User: My target is the sulfur carrier subunit of molybdopterin synthase from Gammaproteobacteria. The site is a patch of strands and neighbouring loops, with a hydrophobic centre and a charged rim.

Target: MIKVLFFAQTRELVGVDSVTVETDQITAEVLRQQLCGKGEQWAQALQSGKLLVAVNQDMVKMDTVLKSGDEVAFFPPVTGG

Starting minibinder, 77 residues: SSSEAESLFENFSIEDLESIIQELERDARRIRRRIRRLRRRGGRSRELRREERALKRERRFLKRFRKNFKILKKLQQ

Computed backbone of the complex, before any changes:
């Protein structure tokens, strides 16, 4: 099980503080894509591009493989690329 | 150590991390205001607990991000 946390404007857009996803061995990018599929507000909040991700409170690459027990947080970049 | 530095540079800029820290600090102030208002109005414990958990979460992330920001600044020098 993976817990996904939302903060600030992302939290407001998706309307929840967190979700739990039952998965293993997917990347943060694949997780982002799956969450985008939940609706238009989710896709807006988690748009592809220079989105940043933290796993267990450390900033990591979007291609990082997630495992059961991980906490994942997404942050939109302030200064897009 | 060099592996750690490589990973940090590949994932984000120091400016991106600084901006996220500033955004979380602003959001933490908003959450603290909500907690005060909820307590004054005799706020329901479920809603108050949700905001208290959100603030705790942000403070944990802020602590870790500030630590990493200091590391990146030292590596830049």
């Amino acid at each position: 099980m993976i817990k996904v946390l939302f903060f600030a404007q992302t939290r407001e857009l998706v309307g929840v503080d967190s979700v739990t996803v039952e998965t293993d061995q997917i990347t943060a990018e694949v997780l982002r894509q799956q969450l985008c599929g939940k609706g238009e507000q989710w896709a807006q909040a988690l748009q592809s591009g220079k989105l940043l991700v933290a796993v267990n409170q450390d900033m990591v690459k979007m291609d990082t493989v997630l495992k059961s027990g991980d906490e994942v947080a997404f942050f939109p970049p302030v200064t897009g690329g | 150590s060099s592996s750690e530095a490589e990973s940090l540079f590949e994932n984000f800029s120091i400016e991106d991390l600084e901006s996220i820290i500033q955004e979380l600090e602003r959001d933490a102030r908003r959450i603290r205001r909500r907690i005060r208002r909820l307590r004054r109005r005799g706020g329901r414990s479920r809603e108050l607990r949700r905001e208290e958990r959100a603030l705790k979460r942000e403070r944990r992330f802020l602590k870790r991000f500030r630590k990493n920001f200091k590391i990146l600044k030292k590596l830049q020098q």

Expert: All structures and effects discussed here come from computation, not experiment. Each mutant is compared with the parent sequence, meaning the best design so far.

User: Binder Phe61 touches target Leu5, Phe7, Gln57, Ala73 and Phe75, while binder Arg64 pairs with target Asp58. Should F61L with R64Q go into affinity maturation?

Expert: No; the pair is predicted to undermine binding. Leu61 misses target Leu5 and Ala73, and Gln64 loses the salt bridge. Either loss could be responsible.

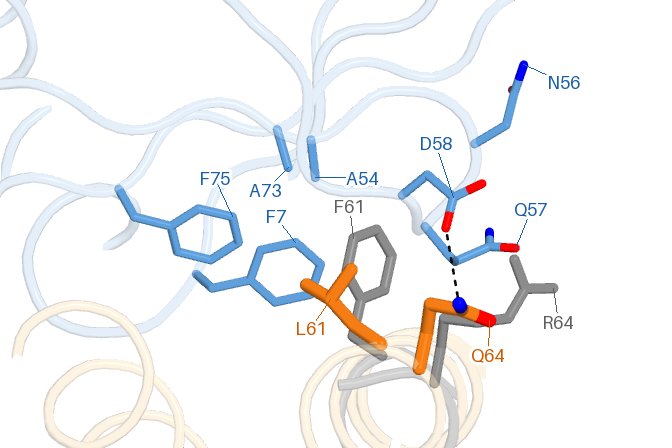
F61L and R64Q near target Phe7, Asp58 and Phe75, with old side chains gray, new ones orange and target residues blue. The close-ups each come from a single predicted structure, whose polar contacts are dashed; the description keeps to bonds found in a majority of the models.

User: Binder Glu58 rests on target Phe7, and binder Phe65 on target Ala54, Met59 and Phe75. Do E58W and F65Y make it stick better?

Expert: No, predicted binding is far worse, and no reliable pose emerges. Burying a hydroxyl in that hydrophobic patch may be costly, though tryptophan's bulk could contribute.

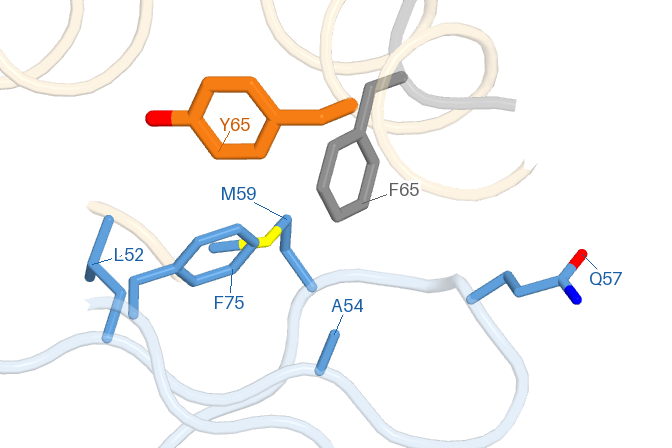
F65Y beside target Ala54, Met59 and Phe75.

User: Binder Glu51 forms a salt bridge with target Arg11. Does E51D, with E58Y over target Phe7, favour binding or disfavour it?

Expert: Neither, by prediction, so the parent sequence stays. Asp51 keeps the bridge. Tyr58 hydrogen-bonds to the target's Ala8 backbone, perhaps offsetting contacts lost elsewhere.

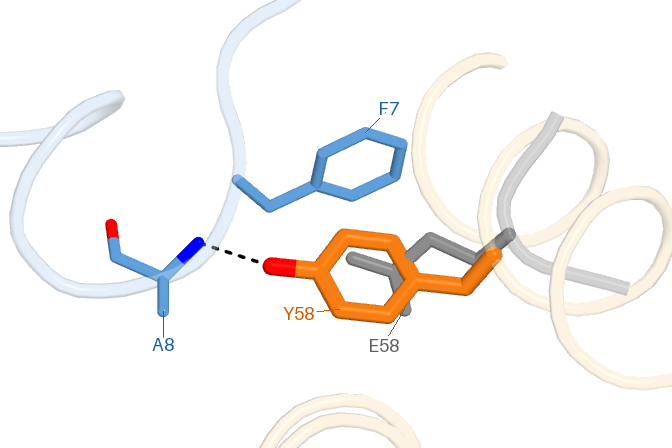
E58Y beside target Phe7 and Ala8.

User: Binder Asp27 touches target Ala8, and binder Phe61 covers the hydrophobic centre. Do D27G and F61K reduce affinity?

Expert: Yes, computed affinity falls sharply, with no dependable pose. Lysine probably buries a charge, and glycine may destabilise the binder's second helix.

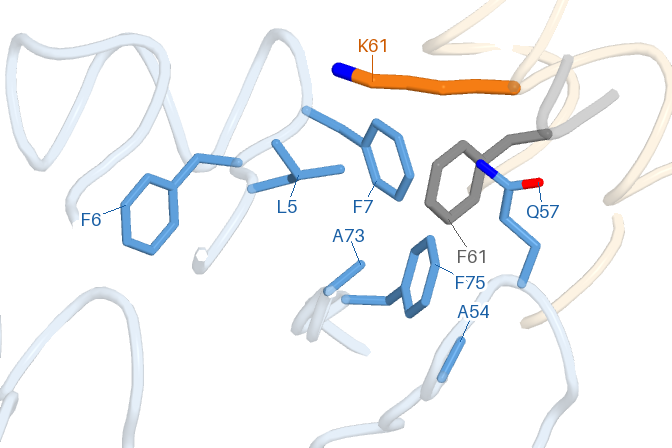
F61K among target Leu5, Phe7 and Phe75.

User: Binder Asn11, in the first helix, meets target Val60 and Lys61; the adjoining loop's Phe12 meets target Leu52 and Met59. Do N11A and F12V improve binding?

Expert: Yes, predicted binding improves, and both changes enter the parent sequence. Ala11 lies against target Met59 and Val60, while Val12 keeps only Met59. Smaller side chains may seat this corner better, but neither change can be credited alone.

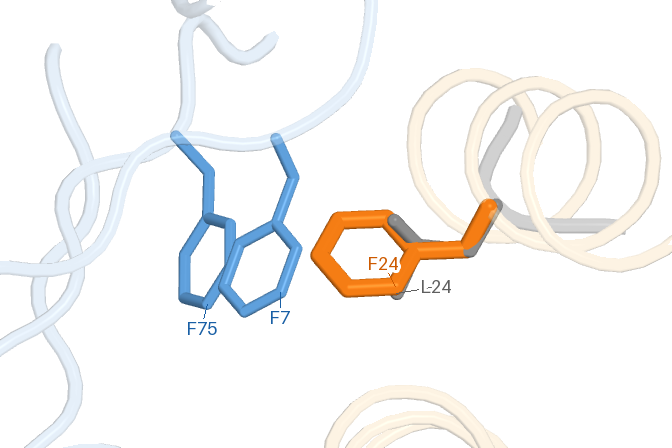
N11A and F12V beside target Met59 and Val60.

User: Step back to the starting design, before those two changes. Binder Leu24 touches target Phe7 and Phe75, and binder Phe65 touches target Ala54, Met59 and Phe75. Do L24F and F65M improve binding there?

Expert: No, predicted binding is far worse. Phe24 keeps the same partners, but Met65 has no lasting contact, suggesting that the lost ring matters.

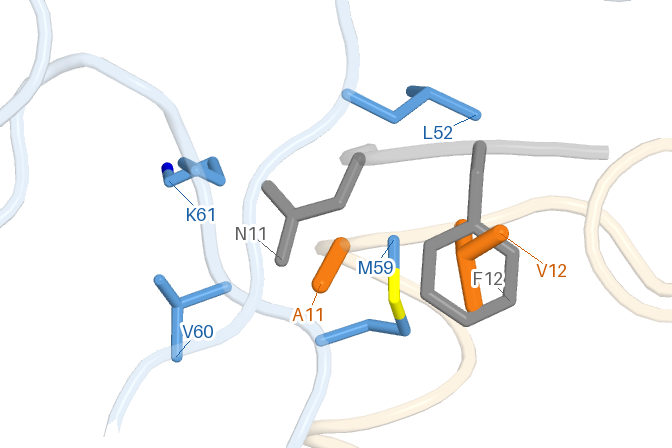
L24F beside target Phe7 and Phe75.

User: Now take the parent sequence with Ala11 and Val12. Binder Ser19 touches target Val78, and binder Glu51 pairs with target Arg11. Should S19G and E51T go forward?

Expert: They are optional and stay out; predicted binding is unaffected. Gly19 only grazes Val78 and Thr51 loses the bridge, but binder Asp27 now pairs with Arg11, possibly compensating.

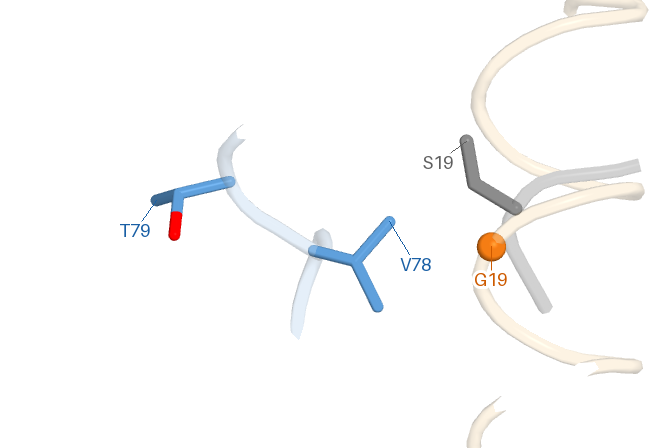
S19G beside target Val78 and Thr79.

User: Binder Val12 touches target Met59; binder Arg60 touches target Gln57 and pairs with Glu71. Do V12I and R60Y tighten the grip?

Expert: No, modelled binding worsens. The Met59 and Gln57 contacts survive, but the salt bridge goes, as does packing elsewhere on target Leu52 and Ala54. Those losses may explain it.

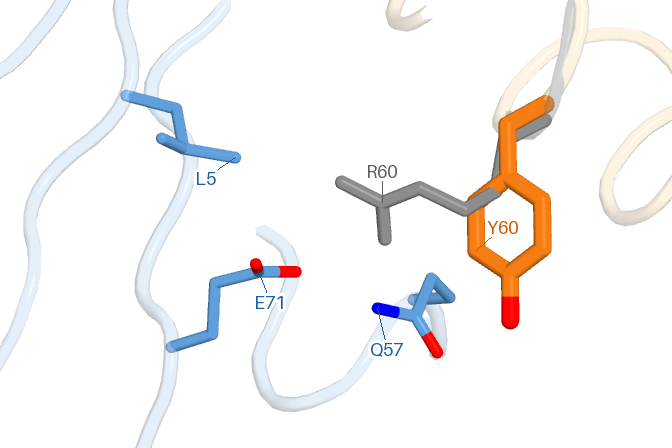
R60Y near target Leu5, Gln57 and Glu71.

User: In the binder's second helix, Asp16 contacts target Leu52 and Val78, and Ile20 contacts target Leu52, Met59 and Phe75. Do D16Y and I20M favour binding or disfavour it?

Expert: They are predicted to disfavour it. Tyr16 hydrogen-bonds to the target's Lys50 backbone, but binder positions 12 and 20 both lose Met59, suggesting looser hydrophobic packing.

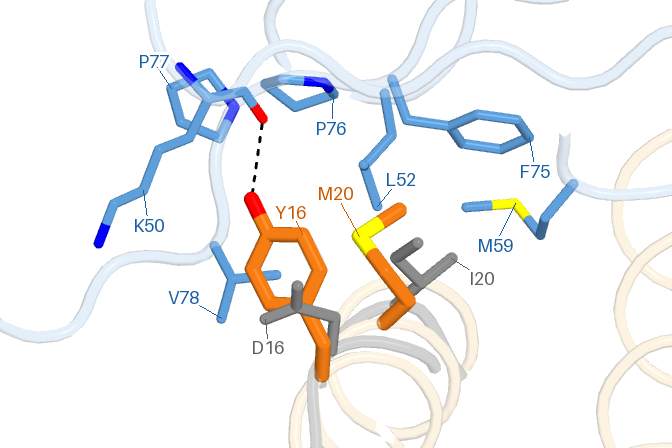
D16Y and I20M near target Lys50, Leu52 and Met59.

User: Binder Arg57 shares target Leu5 and Phe7 with binder Phe61, and hydrogen-bonds to the target backbone at Phe6 and Asp17. Do R57L and F61M reduce affinity?

Expert: Yes, expected affinity decreases. Both new residues miss Leu5, Met61 also misses target Ala73, and the hydrogen bonds vanish. The strands are probably less well covered.

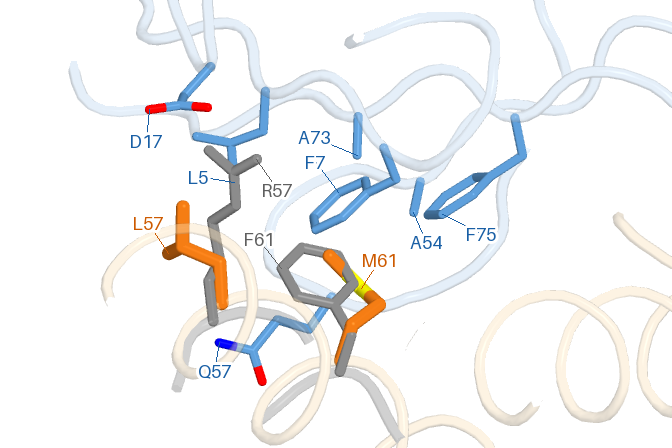
R57L and F61M near target Leu5, Phe7 and Asp17.

User: Binder Ala11 touches target Met59 and Val60; binder Leu24 touches target Phe7 and Phe75. Do A11K and L24M improve binding?

Expert: No, computed binding is worse. Both positions keep their partners, so the contacts do not explain it.

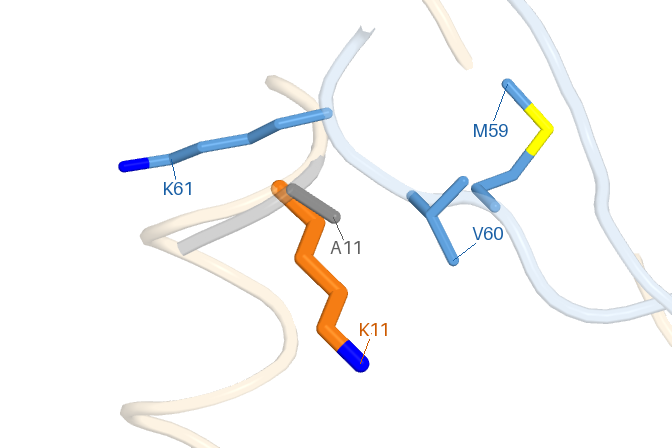
A11K beside target Met59, Val60 and Lys61.

User: Binder Arg53 brushes target Asp17, and binder Glu58 lies on target Phe7. Are R53E and E58R worth keeping?

Expert: Predicted binding is unaffected, so they stay out. Arg58 still touches Phe7 despite nearing the target's positive Arg11, suggesting this position tolerates either charge.

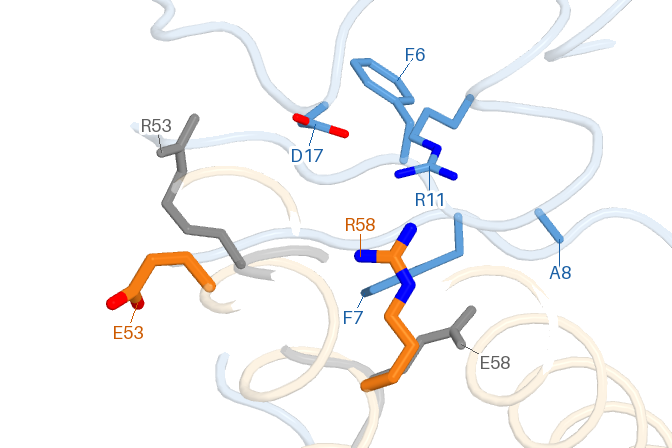
R53E and E58R near target Phe7, Arg11 and Asp17.

User: Binder Asp16 meets target Leu52 and Val78, while binder Lys73 has no stable partner. Do D16Q and K73E help it stick?

Expert: No, modelled binding stays roughly where it was, and neither is kept. Gln16 retains Leu52 alone and Glu73 remains unengaged, so the Val78 contact looks dispensable.

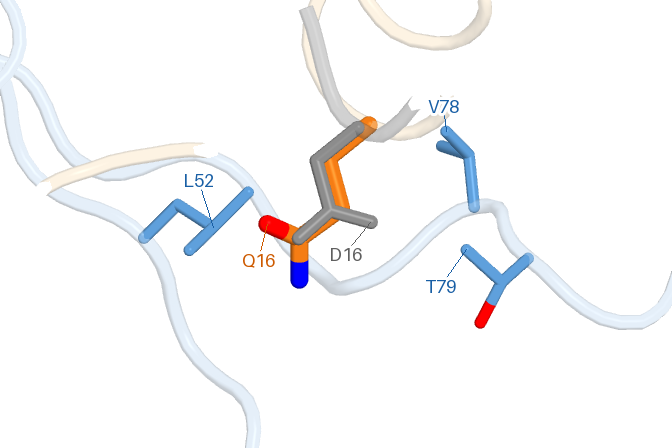
D16Q beside target Leu52 and Val78.

User: In the binder's third helix, Ala54 grazes target Arg11, and Phe61 spans the central strands. Do A54H and F61Y favour binding or disfavour it?

Expert: They favour it in the predictions, and both join the parent sequence. His54 settles against target Phe7 and Arg11. Tyr61 keeps the ring's contacts and hydrogen-bonds to target Glu71, plausibly satisfying its hydroxyl. Either change or both may help.

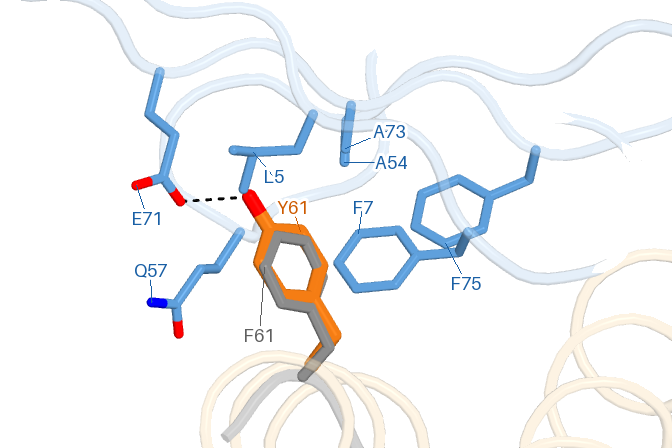
F61Y among target Phe7, Glu71 and Phe75.

User: Binder Arg60 now only skims target Gln57, while binder Tyr61 holds the centre and target Glu71. Do R60I and Y61N reduce affinity?

Expert: Yes, predicted affinity drops. Ile60 rests on Gln57, but Asn61 reaches only target Phe7, probably being too short and polar for this surface.

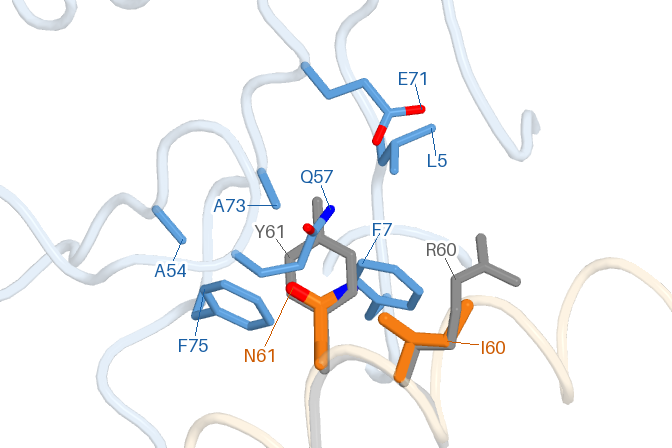
R60I and Y61N near target Phe7, Gln57 and Glu71.

User: Binder Arg57 lies on target Leu5 and Phe7 near Lys3; binder Arg64 pairs with target Asp58. Do R57N and R64K improve binding?

Expert: No, they are predicted to be roughly neutral and are left out. Lys64 preserves the bridge. Asn57 loses Leu5, perhaps balanced by less repulsion from Lys3 and a bridge between binder Arg60 and target Glu71.

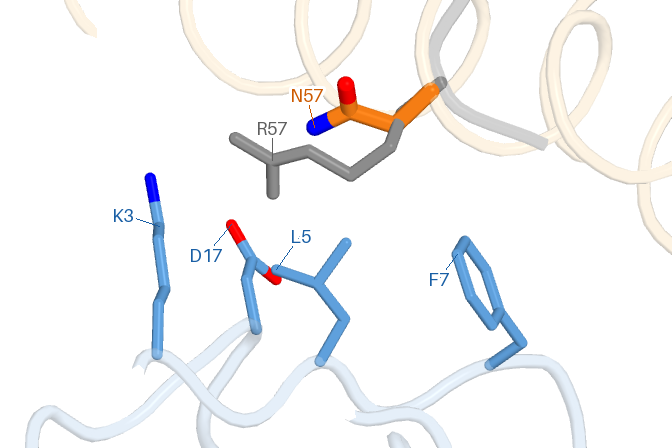
R57N near target Lys3, Leu5 and Phe7.

User: Binder Asp16 now pairs with target Lys50, and binder Tyr61 bonds to target Glu71. Should D16A and Y61R go forward?

Expert: No; they are expected to undermine binding. The binder shifts, and Ala16 loses its bridge. Arg61 pairs with Glu71 but leaves target Phe7 and Phe75, suggesting that a charge pair poorly replaces aromatic packing.

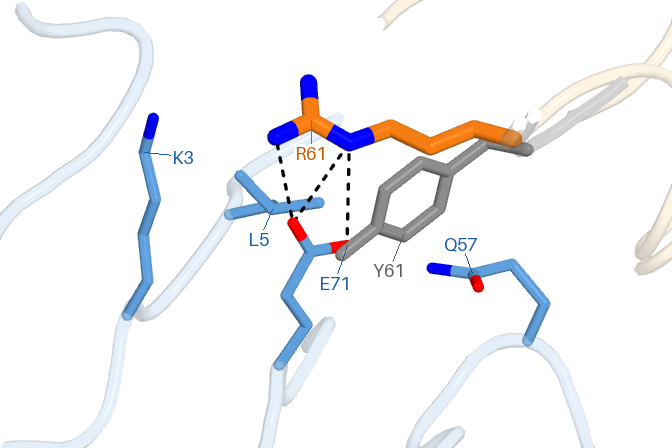
Y61R near target Lys3, Leu5 and Glu71, with the old binder laid onto the new pose.

User: Binder Arg30 and Lys70 make no consistent target contact. Do R30E and K70R make it stick better?

Expert: No, predicted binding stays about the same, so neither is kept. Glu30 approaches the target's similarly charged Glu12 at no evident cost, and Arg70 remains unengaged.

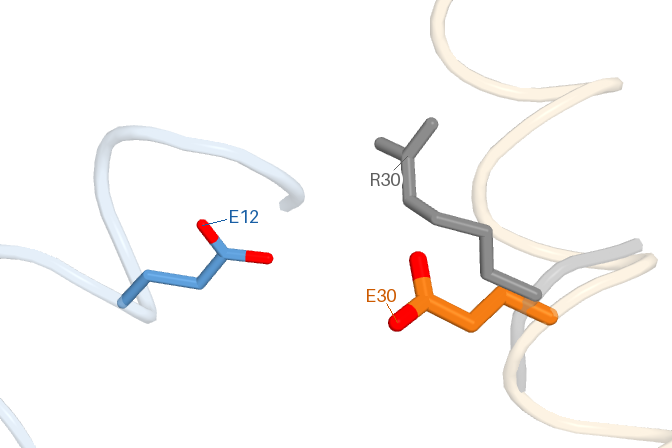
R30E near target Glu12.

User: Which design comes out best?

Expert: The one carrying N11A, F12V, A54H and F61Y, which is predicted to bind far better than the start: SSSEAESLFEAVSIEDLESIIQELERDARRIRRRIRRLRRRGGRSRELRREERHLKRERRYLKRFRKNFKILKKLQQ

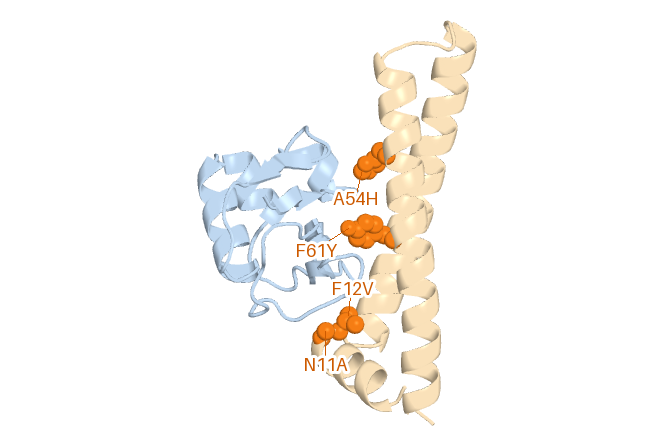
The final complex, with the target pale blue, the binder pale orange and changed side chains as orange spheres.

User: What does this target want from a binder?

Expert: The predictions favour aromatic rings over the hydrophobic centre: binder Tyr61, whose hydroxyl reaches target Glu71, and binder Phe65 against target Ala54, Met59 and Phe75. The binder's aliphatic Ile20 and Leu24 complete that core. Around it, they favour small residues at binder positions 11 and 12, histidine at 54, and a positive charge at 64 facing target Asp58. Binder positions 51 and 58 appear more tolerant.

They argue against non-aromatic residues at 61, tyrosine or methionine at 65, and added bulk at 11 and 12. Because the changes come in pairs, each single-position preference remains an inference.